Researcher: The target is a PaaI family thioesterase from a candidate division NC10 bacterium, possibly just one domain of the protein.

Its sequence is: MADDALRARLRRRLDDSPFWTFLGMELVEVAEGFARVRLTLRPELRNSFGIMHGGALGALVDSAGGLAVLSTGVDGPIPTVEYSLNFLAPVDAGAVTAEGRLLRRGRRIAVSEVTVTDEAGRLIAKGLVTNLIAEEPR

The starting minibinder, 67 residues long, is: GEEEEEELEEEKEDLKELFEIQLEGQKKQLEEIKKALGPNNPKQLKIIEAINDGRIEALEKLIKELE

The two are predicted to dock like this:
């Protein structure tokens, strides 16, 4: 399923991302237009009520969406211009997994859908991420 | 001029493309949320449906205005 060379290339790009490292995200799998990322809850990611902070889920969603775009071979910056997120269930323990899937790549934008589930398969969050991209090479 | 008019048409095409892709995604995610929340969370589902229906309707109107 995973392309080892693609995973290695994306991992090197992620190693240069301090925020990715700070949050403790793990790249589990990549394929064309797809990325799976895991984030394990730890004390620093809790909000004041003890559940995973919505901001941490937002960062996870943004990352999985962007990785789905990068997995198609897009190189260079792909700034996020907008994303939307539905918070569907809380996370009070364990890990969550985000699956980013490129929905469609247009001329200057790409939209990915992201699904976040817990270890039991419960839907935690659902989002759409829009990135700017460079036009395809001639 | 002609160059300015051509740029405006490209901007309209880009926006329509964006809205069409977003509309596709919004409909798909609503169906998935409905399945996941289904009979177990009726009040939460009503709120999420209302929000997402509103987003879908707005995107449909924006796309129509660019046609």
């Amino acid at each position: 399923m995973a392309d080892d060379a693609l995973r290695a290339r994306l991992r090197r790009r992620l190693d240069d991302s301090p925020f990715w490292t700070f949050l403790g995200m793990e790249l589990v799998e990549v394929a064309e237009g797809f990325a799976r990322v895991r984030l394990t809850l730890r004390p620093e990611l809790r909000n004041s009520f003890g559940i995973m902070h919505g901001g941490a889920l937002g960062a996870l969603v943004d990352s999985a969406g962007g990785l789905a775009v990068l997995s198609t071979g897009v190189d260079g910056p792909i700034p996020t211009v907008e994303y939307s997120l539905n918070f569907l269930a809380p996370v009070d323990a364990g890990a969550v997994t985000a699956e980013g899937r490129l929905l469609r790549r247009g001329r200057r934008i790409a939209v990915s859908e992201v699904t976040v589930t817990d270890e039991a398969g419960r839907l935690i969050a659902k989002g759409l991420v829009t990135n700017l991209i460079a036009e395809e090479p001639r | 001029g002609e160059e300015e008019e051509e740029e405006l048409e490209e901007e309209k095409e880009d926006l329509k493309e964006l809205f069409e892709i977003q509309l596709e995604g919004q409909k798909k995610q609503l169906e998935e949320i409905k399945k996941a929340l289904g009979p177990n969370n009726p009040k939460q589902l009503k709120i999420i449906e209302a929000i997402n229906d509103g987003r879908i309707e707005a995107l449909e109107k924006l796309i129509k205005e660019l046609e």

What is the site like?

Modeller: It is mostly a surface of strands. The target's Leu103, Ile109, Val111 and Leu128 offer nonpolar side chains, accompanied by charged ones such as Glu82, Arg104, Glu113 and Lys126, and by loops bearing Leu88, Arg107 and Leu123. The binder lays its first helix along this surface, with a little help from its second. All the structures and binding effects here come from computation, not measurement.

Researcher: What happens on changing the binder's alanine 36 to leucine?

Modeller: The predicted effect is negative. Ala36, in the first helix, rests against the target's Leu123. The mutant cannot be placed reliably on the target, so its contacts are unknown, but a plausible inference is that leucine needs more room than this spot offers.

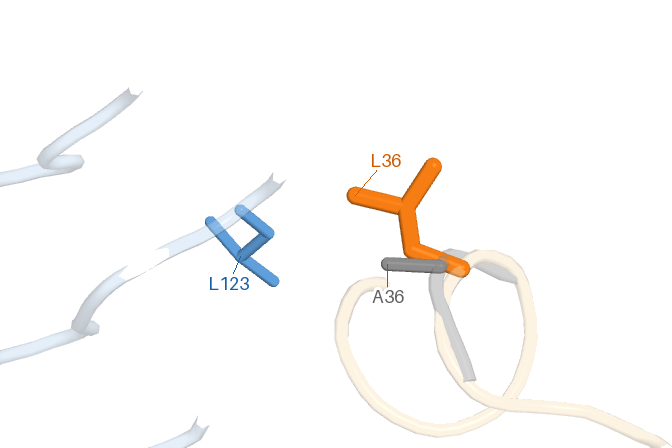
Alanine 36 to leucine near the target's Leu123, with the old side chain gray, the new one orange and target residues blue. In every panel, a dashed line is a polar contact in that particular model; the discussion ignores those that don't recur across predictions.

Researcher: And isoleucine 21 to aspartate?

Modeller: That is predicted to diminish binding. Ile21, midway along the first helix, lies against the target's Arg104 and Val111. The mutant's position on the target is uncertain. Despite the nearby arginine, putting a charge against valine probably costs too much, since a carboxylate gives up water reluctantly.

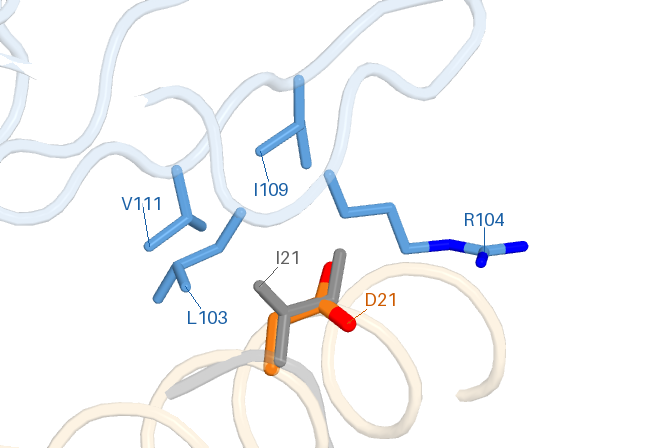
Isoleucine 21 to aspartate, with the target's Leu103, Arg104, Ile109 and Val111.

Researcher: What about lysine 28 to glutamine?

Modeller: The predicted effect is neutral. Lys28 forms a salt bridge with the target's Glu113, whereas glutamine only grazes that residue and Leu103. The ion pair seems dispensable, and the starting design remains the running best.

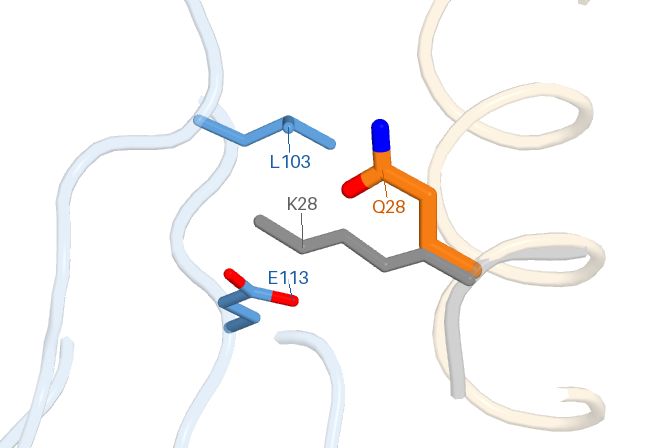
Lysine 28 to glutamine, with the target's Leu103 and Glu113.

Researcher: Suppose one mutant combines glutamate 20 to glutamine, isoleucine 21 to glutamate, isoleucine 33 to glutamate and glutamine 44 to tyrosine.

Modeller: It comes out behind in the prediction, with no trustworthy arrangement of the complex. Originally, Glu20 just brushes the target's Arg104, Ile21 meets Arg104 and Val111, and Ile33 sits against Asn86, Leu88 and Lys126. Gln44, in the second helix, hydrogen bonds to the backbone of the target's Leu88. Charging both isoleucine positions is a likely problem, but no single mutation can be blamed.

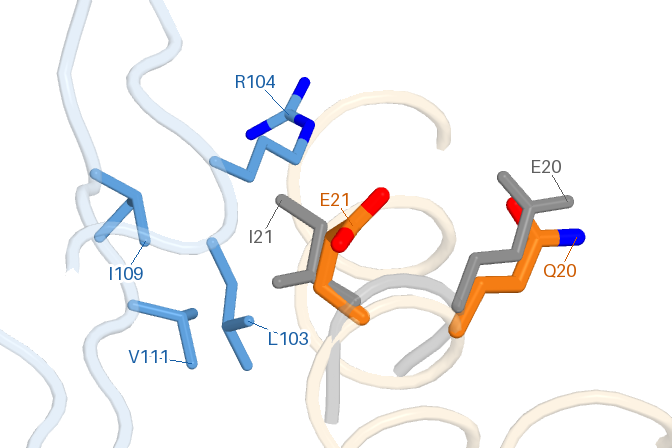
Isoleucine 21 to glutamate and glutamate 20 to glutamine, with the target's Leu103, Arg104, Ile109 and Val111.

Researcher: How does glycine 25 to isoleucine fare?

Modeller: Its predicted effect is negative. Gly25 faces the target's Leu103 and Leu128, making only faint contact. The mutant has no dependable placement, so crowding is an inference: a large branched side chain may hold the helix away from the strands.

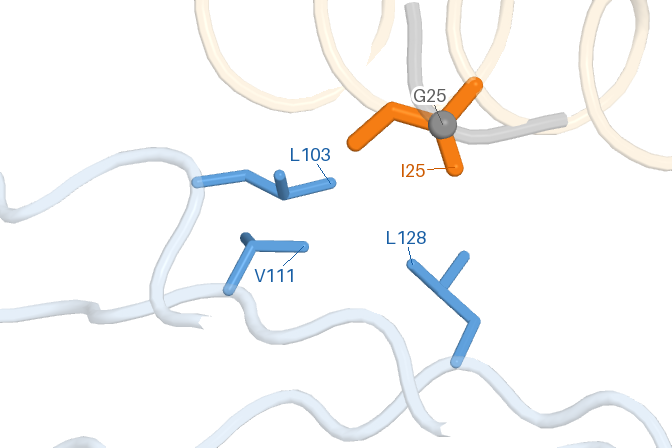
Glycine 25 to isoleucine, with the target's Leu103, Val111 and Leu128.

Researcher: Take glutamate 24 to aspartate, glutamine 29 to aspartate, isoleucine 48 to valine and arginine 55 to asparagine together.

Modeller: The combination is predicted to diminish binding, and how it would sit is unclear. Glu24 normally touches the target's Leu103 and pairs with Arg104, while Gln29 lies against Lys126 and Leu128. From the second helix, Ile48 skims the target's Asn86 and Leu88, and Arg55 skims Ser84 and Asn86. Every replacement is shorter, so lost reach may matter, as may aspartate's poor fit to helices. The causes cannot be separated.

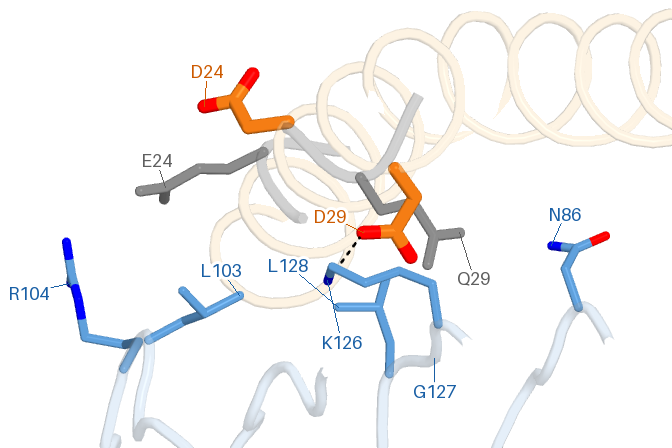
Glutamine 29 to aspartate and glutamate 24 to aspartate, with the target's Asn86, Leu103, Arg104, Lys126, Gly127 and Leu128.

Researcher: What does leucine 37 to valine do?

Modeller: It comes out level in the prediction. Near the end of the first helix, Leu37 has only slight contact with the target's Leu88, and valine settles against it more fully. Either nonpolar side chain appears acceptable, and leucine stays.

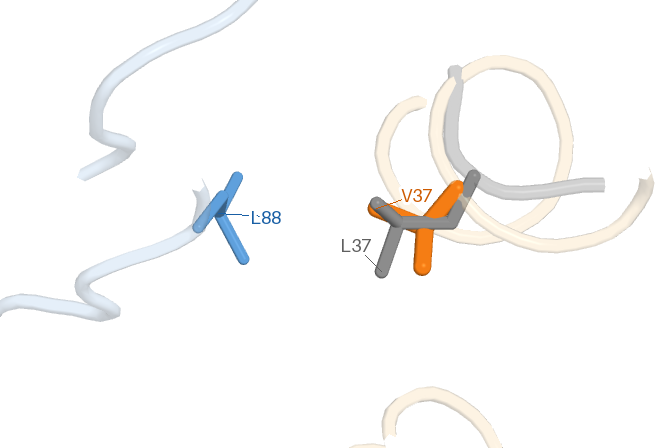
Leucine 37 to valine, with the target's Leu88.

Researcher: And glutamate 20 to isoleucine?

Modeller: Predicted binding is essentially unchanged. Glu20 grazes the target's Arg104, while isoleucine finds no lasting partner. The binder's Glu17 also loses contact with the target's Gly106 and Arg107, and its Glu24 with Leu103, which suggests those contacts contribute little. The mutation is not kept.

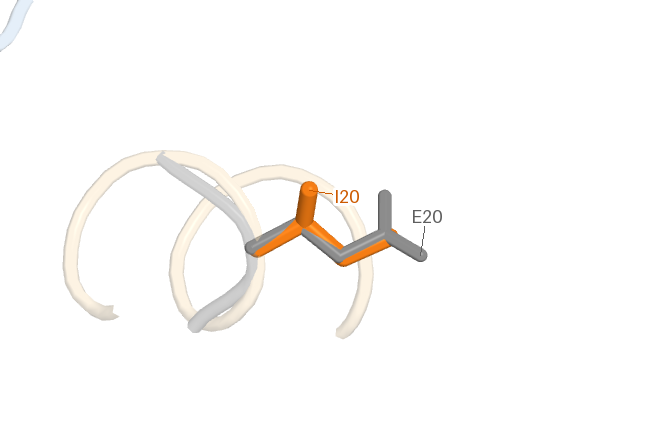
Glutamate 20 to isoleucine, with no target residue close enough to be drawn.

Researcher: How about glutamate 24 to glutamine?

Modeller: The predicted effect is neutral. Removing the charge ends the salt bridge to the target's Arg104 and leaves only a light touch on Leu103. The binder's Glu17 again lets go of the target's Gly106 and Arg107. This ion pair also looks optional, and the starting design is still the running best.

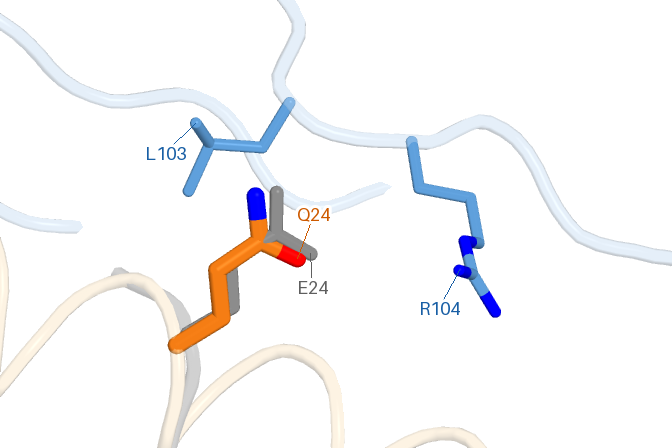
Glutamate 24 to glutamine, with the target's Leu103 and Arg104.

Researcher: What comes of leucine 18 to alanine?

Modeller: It comes out far ahead in the prediction and becomes the running best. Leu18, in the first helix, only brushes the target's Ile109 and Thr130, yet the smaller alanine fits snugly against Ile109. The binder's Asp14 switches its salt bridge from the target's Arg107 to Arg104, hydrogen bonds to the backbone of Arg108 and meets Ile109, while the binder's Glu17 releases Gly106 and Arg107. The likely explanation is that removing bulk lets this stretch of helix seat better.

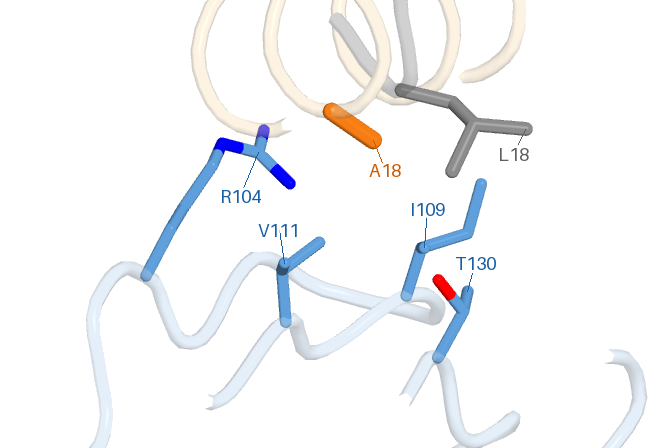
Leucine 18 to alanine, with the target's Arg104, Ile109, Val111 and Thr130.

Researcher: On that design, what about isoleucine 21 to threonine?

Modeller: It is predicted to boost binding, and this mutant is the new running best. Both side chains lie against the target's Leu103, Arg104 and Val111, so the contacts do not explain the gain. Perhaps threonine suits a partly polar spot by being smaller while keeping a branched shape and a methyl group, without the charge that aspartate brings.

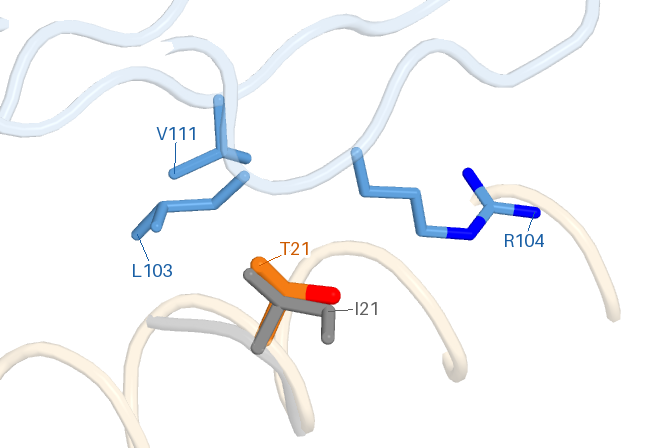
Isoleucine 21 to threonine, with the target's Leu103, Arg104 and Val111.

Researcher: Consider glutamate 7 to aspartate, aspartate 14 to isoleucine, glutamine 22 to valine and arginine 55 to serine in one mutant.

Modeller: The predicted effect is strongly negative. Isoleucine 14 merely leans on the target's Arg108, giving up aspartate's bonds to Arg104 and the Arg108 backbone and its contact with Ile109. Valine 22 keeps the target's Val111 but drops the hydrogen bond to Thr130. Serine 55 loses a salt bridge with the target's Glu82, and aspartate 7 loses faint contacts with Arg107 and Arg138. The binder's Leu15 also leaves Ile109. Losing Asp14 is a reasonable suspect, though this mutant does not isolate it.

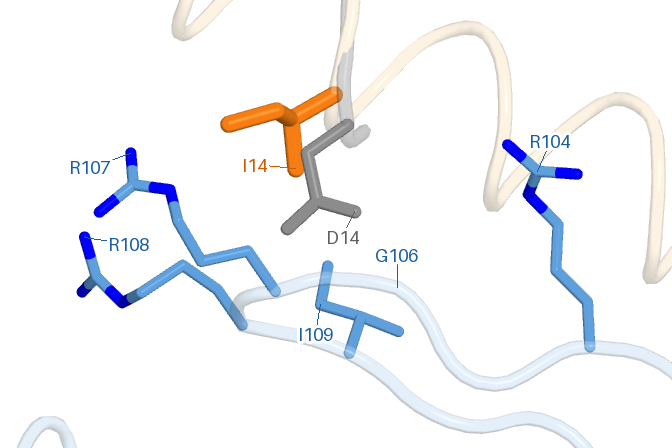
Aspartate 14 to isoleucine, with the target's Arg104, Gly106, Arg107, Arg108 and Ile109.

Researcher: And aspartate 14 to tryptophan alone?

Modeller: That falls far behind in the prediction. Tryptophan lies against the target's Arg108 and Ile109 but replaces neither the salt bridge to Arg104 nor the backbone hydrogen bond. The binder's Leu15 loses the target's Ile109, and its Gln44 loses a hydrogen bond to the backbone of Phe87. With isoleucine in mind too, this arginine-rich region seems to want a compact, negatively charged partner more than nonpolar bulk.

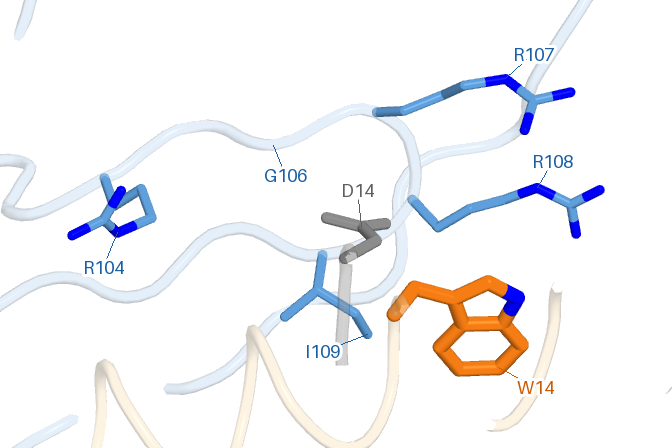
Aspartate 14 to tryptophan, with the target's Arg104, Gly106, Arg107, Arg108 and Ile109.

Researcher: What is the effect of asparagine 40 to glutamine?

Modeller: Predicted binding stays about the same. Position 40 is in the loop between the binder's helices, where neither amide engages the target consistently. Asparagine stays.

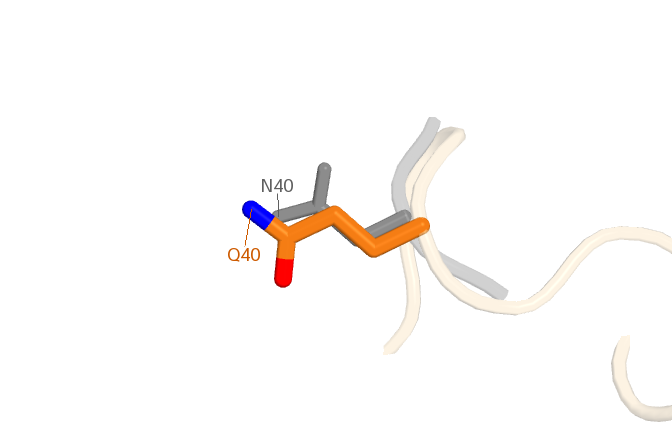
Asparagine 40 to glutamine, with no target residue near enough to show.

Researcher: How does glutamine 22 to leucine turn out?

Modeller: The predicted effect is positive, making this the running best. Gln22, in the first helix, touches the target's Val111 and hydrogen bonds to Thr130. Leucine gives up that bond but spans Val111 and Leu128. Covering this nonpolar patch appears to be worth more than the hydrogen bond. The valine in the earlier combination reaches only Val111, so length may matter too.

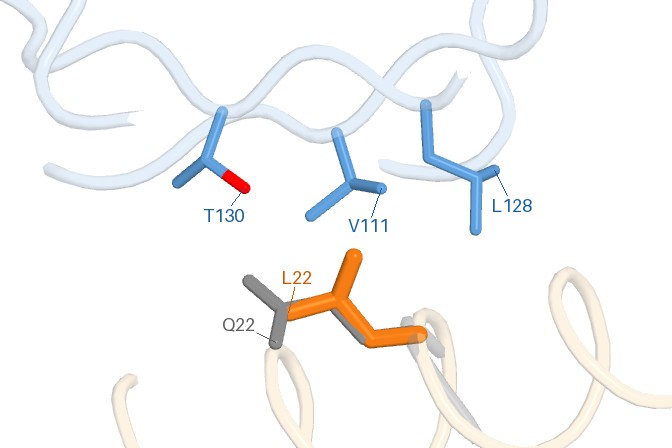
Glutamine 22 to leucine, with the target's Val111, Leu128 and Thr130.

Researcher: And glutamate 31 to alanine?

Modeller: The mutant comes out even in the prediction. Although position 31 is on the first helix, neither side chain makes persistent contact with the target, which probably explains the indifference. The running best is unchanged.

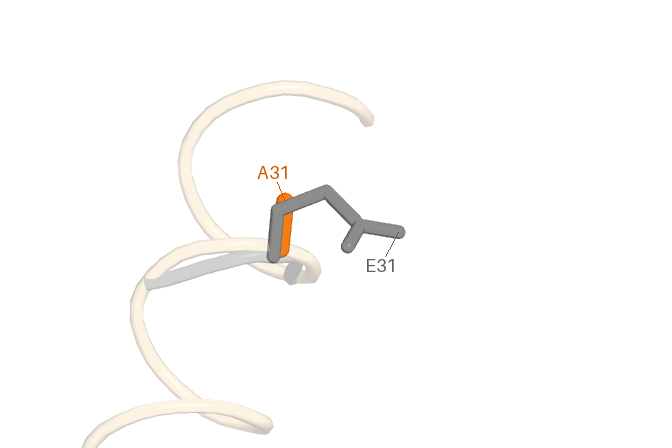
Glutamate 31 to alanine, with no target residue within drawing range.

Researcher: What about glutamate 2 to asparagine, glycine 25 to alanine, glutamine 26 to threonine and lysine 61 to alanine together?

Modeller: Together they are predicted to boost binding, and all are carried forward. Alanine 25 rests on the target's Leu128, which glycine only grazes, while threonine 26 has less contact with Leu128 than glutamine does. Positions 2 and 61 stay clear of the target before and after. The binder's Asp14 adds backbone hydrogen bonds with the target's Arg104 and Ile109, and its Glu10 loses a salt bridge to Arg107. A methyl at 25 might fill a gap too tight for isoleucine and steady the helix, but the credit belongs to the group.

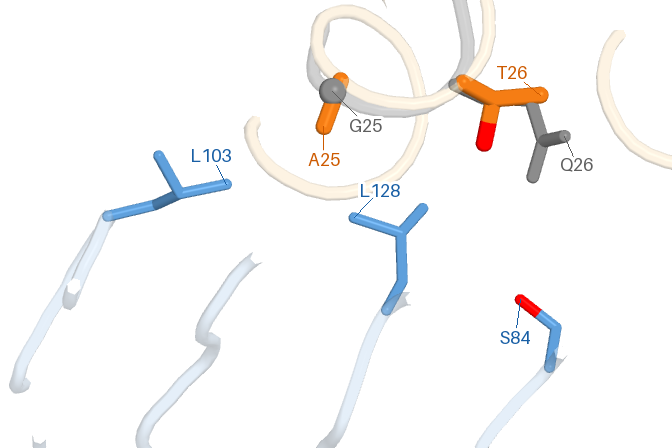
Glycine 25 to alanine and glutamine 26 to threonine, with the target's Ser84, Leu103 and Leu128.

Researcher: Which design is best overall?

Modeller: That last mutant, which also carries Ala18, Thr21 and Leu22. It comes out far ahead of the start in the prediction, with a confidently modelled interface, though whether it really binds is unknown.

Its sequence is: GNEEEEELEEEKEDLKEAFETLLEATKKQLEEIKKALGPNNPKQLKIIEAINDGRIEALEALIKELE

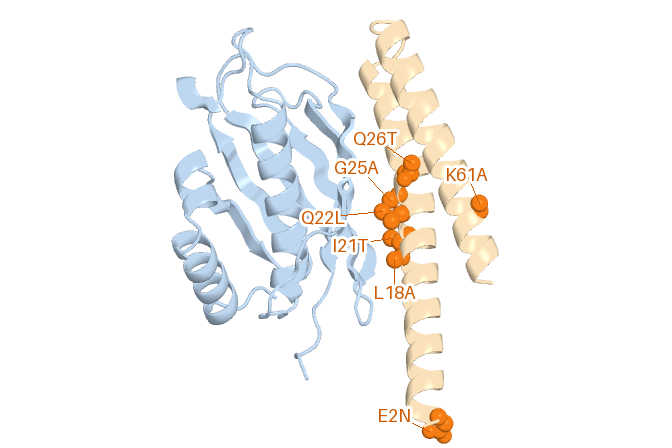
The whole final complex, with the target pale blue, the binder pale orange and side chains that differ from the start as orange spheres.

Researcher: So what does this target want from a binder?

Modeller: The predictions favor a helix lying close to the strands. The binder's Asp14 anchors it, pairing with the target's Arg104 and bonding to the backbone at Arg108 and Ile109. Along that face they favor alanine at 18 against the target's Ile109, compact, uncharged threonine at 21 against Leu103, Arg104 and Val111, and leucine at 22 across Val111 and Leu128. Position 25 seems to need something small, as does 36 beside the target's Leu123.

The binder's Gln29 and Ile33 cover the area around the target's Lys126, and its Gln44, Asn52 and Arg55 add polar links to the Phe87 and Leu88 backbone, Asn86 and Glu82, although none of these binder residues is tested alone. Binder positions 20, 24, 28, 31, 37 and 40 tolerate the replacements tried. The predictions argue against bulk at 18, 25 and 36, a negative charge at 21, and trading Asp14 for a large nonpolar side chain.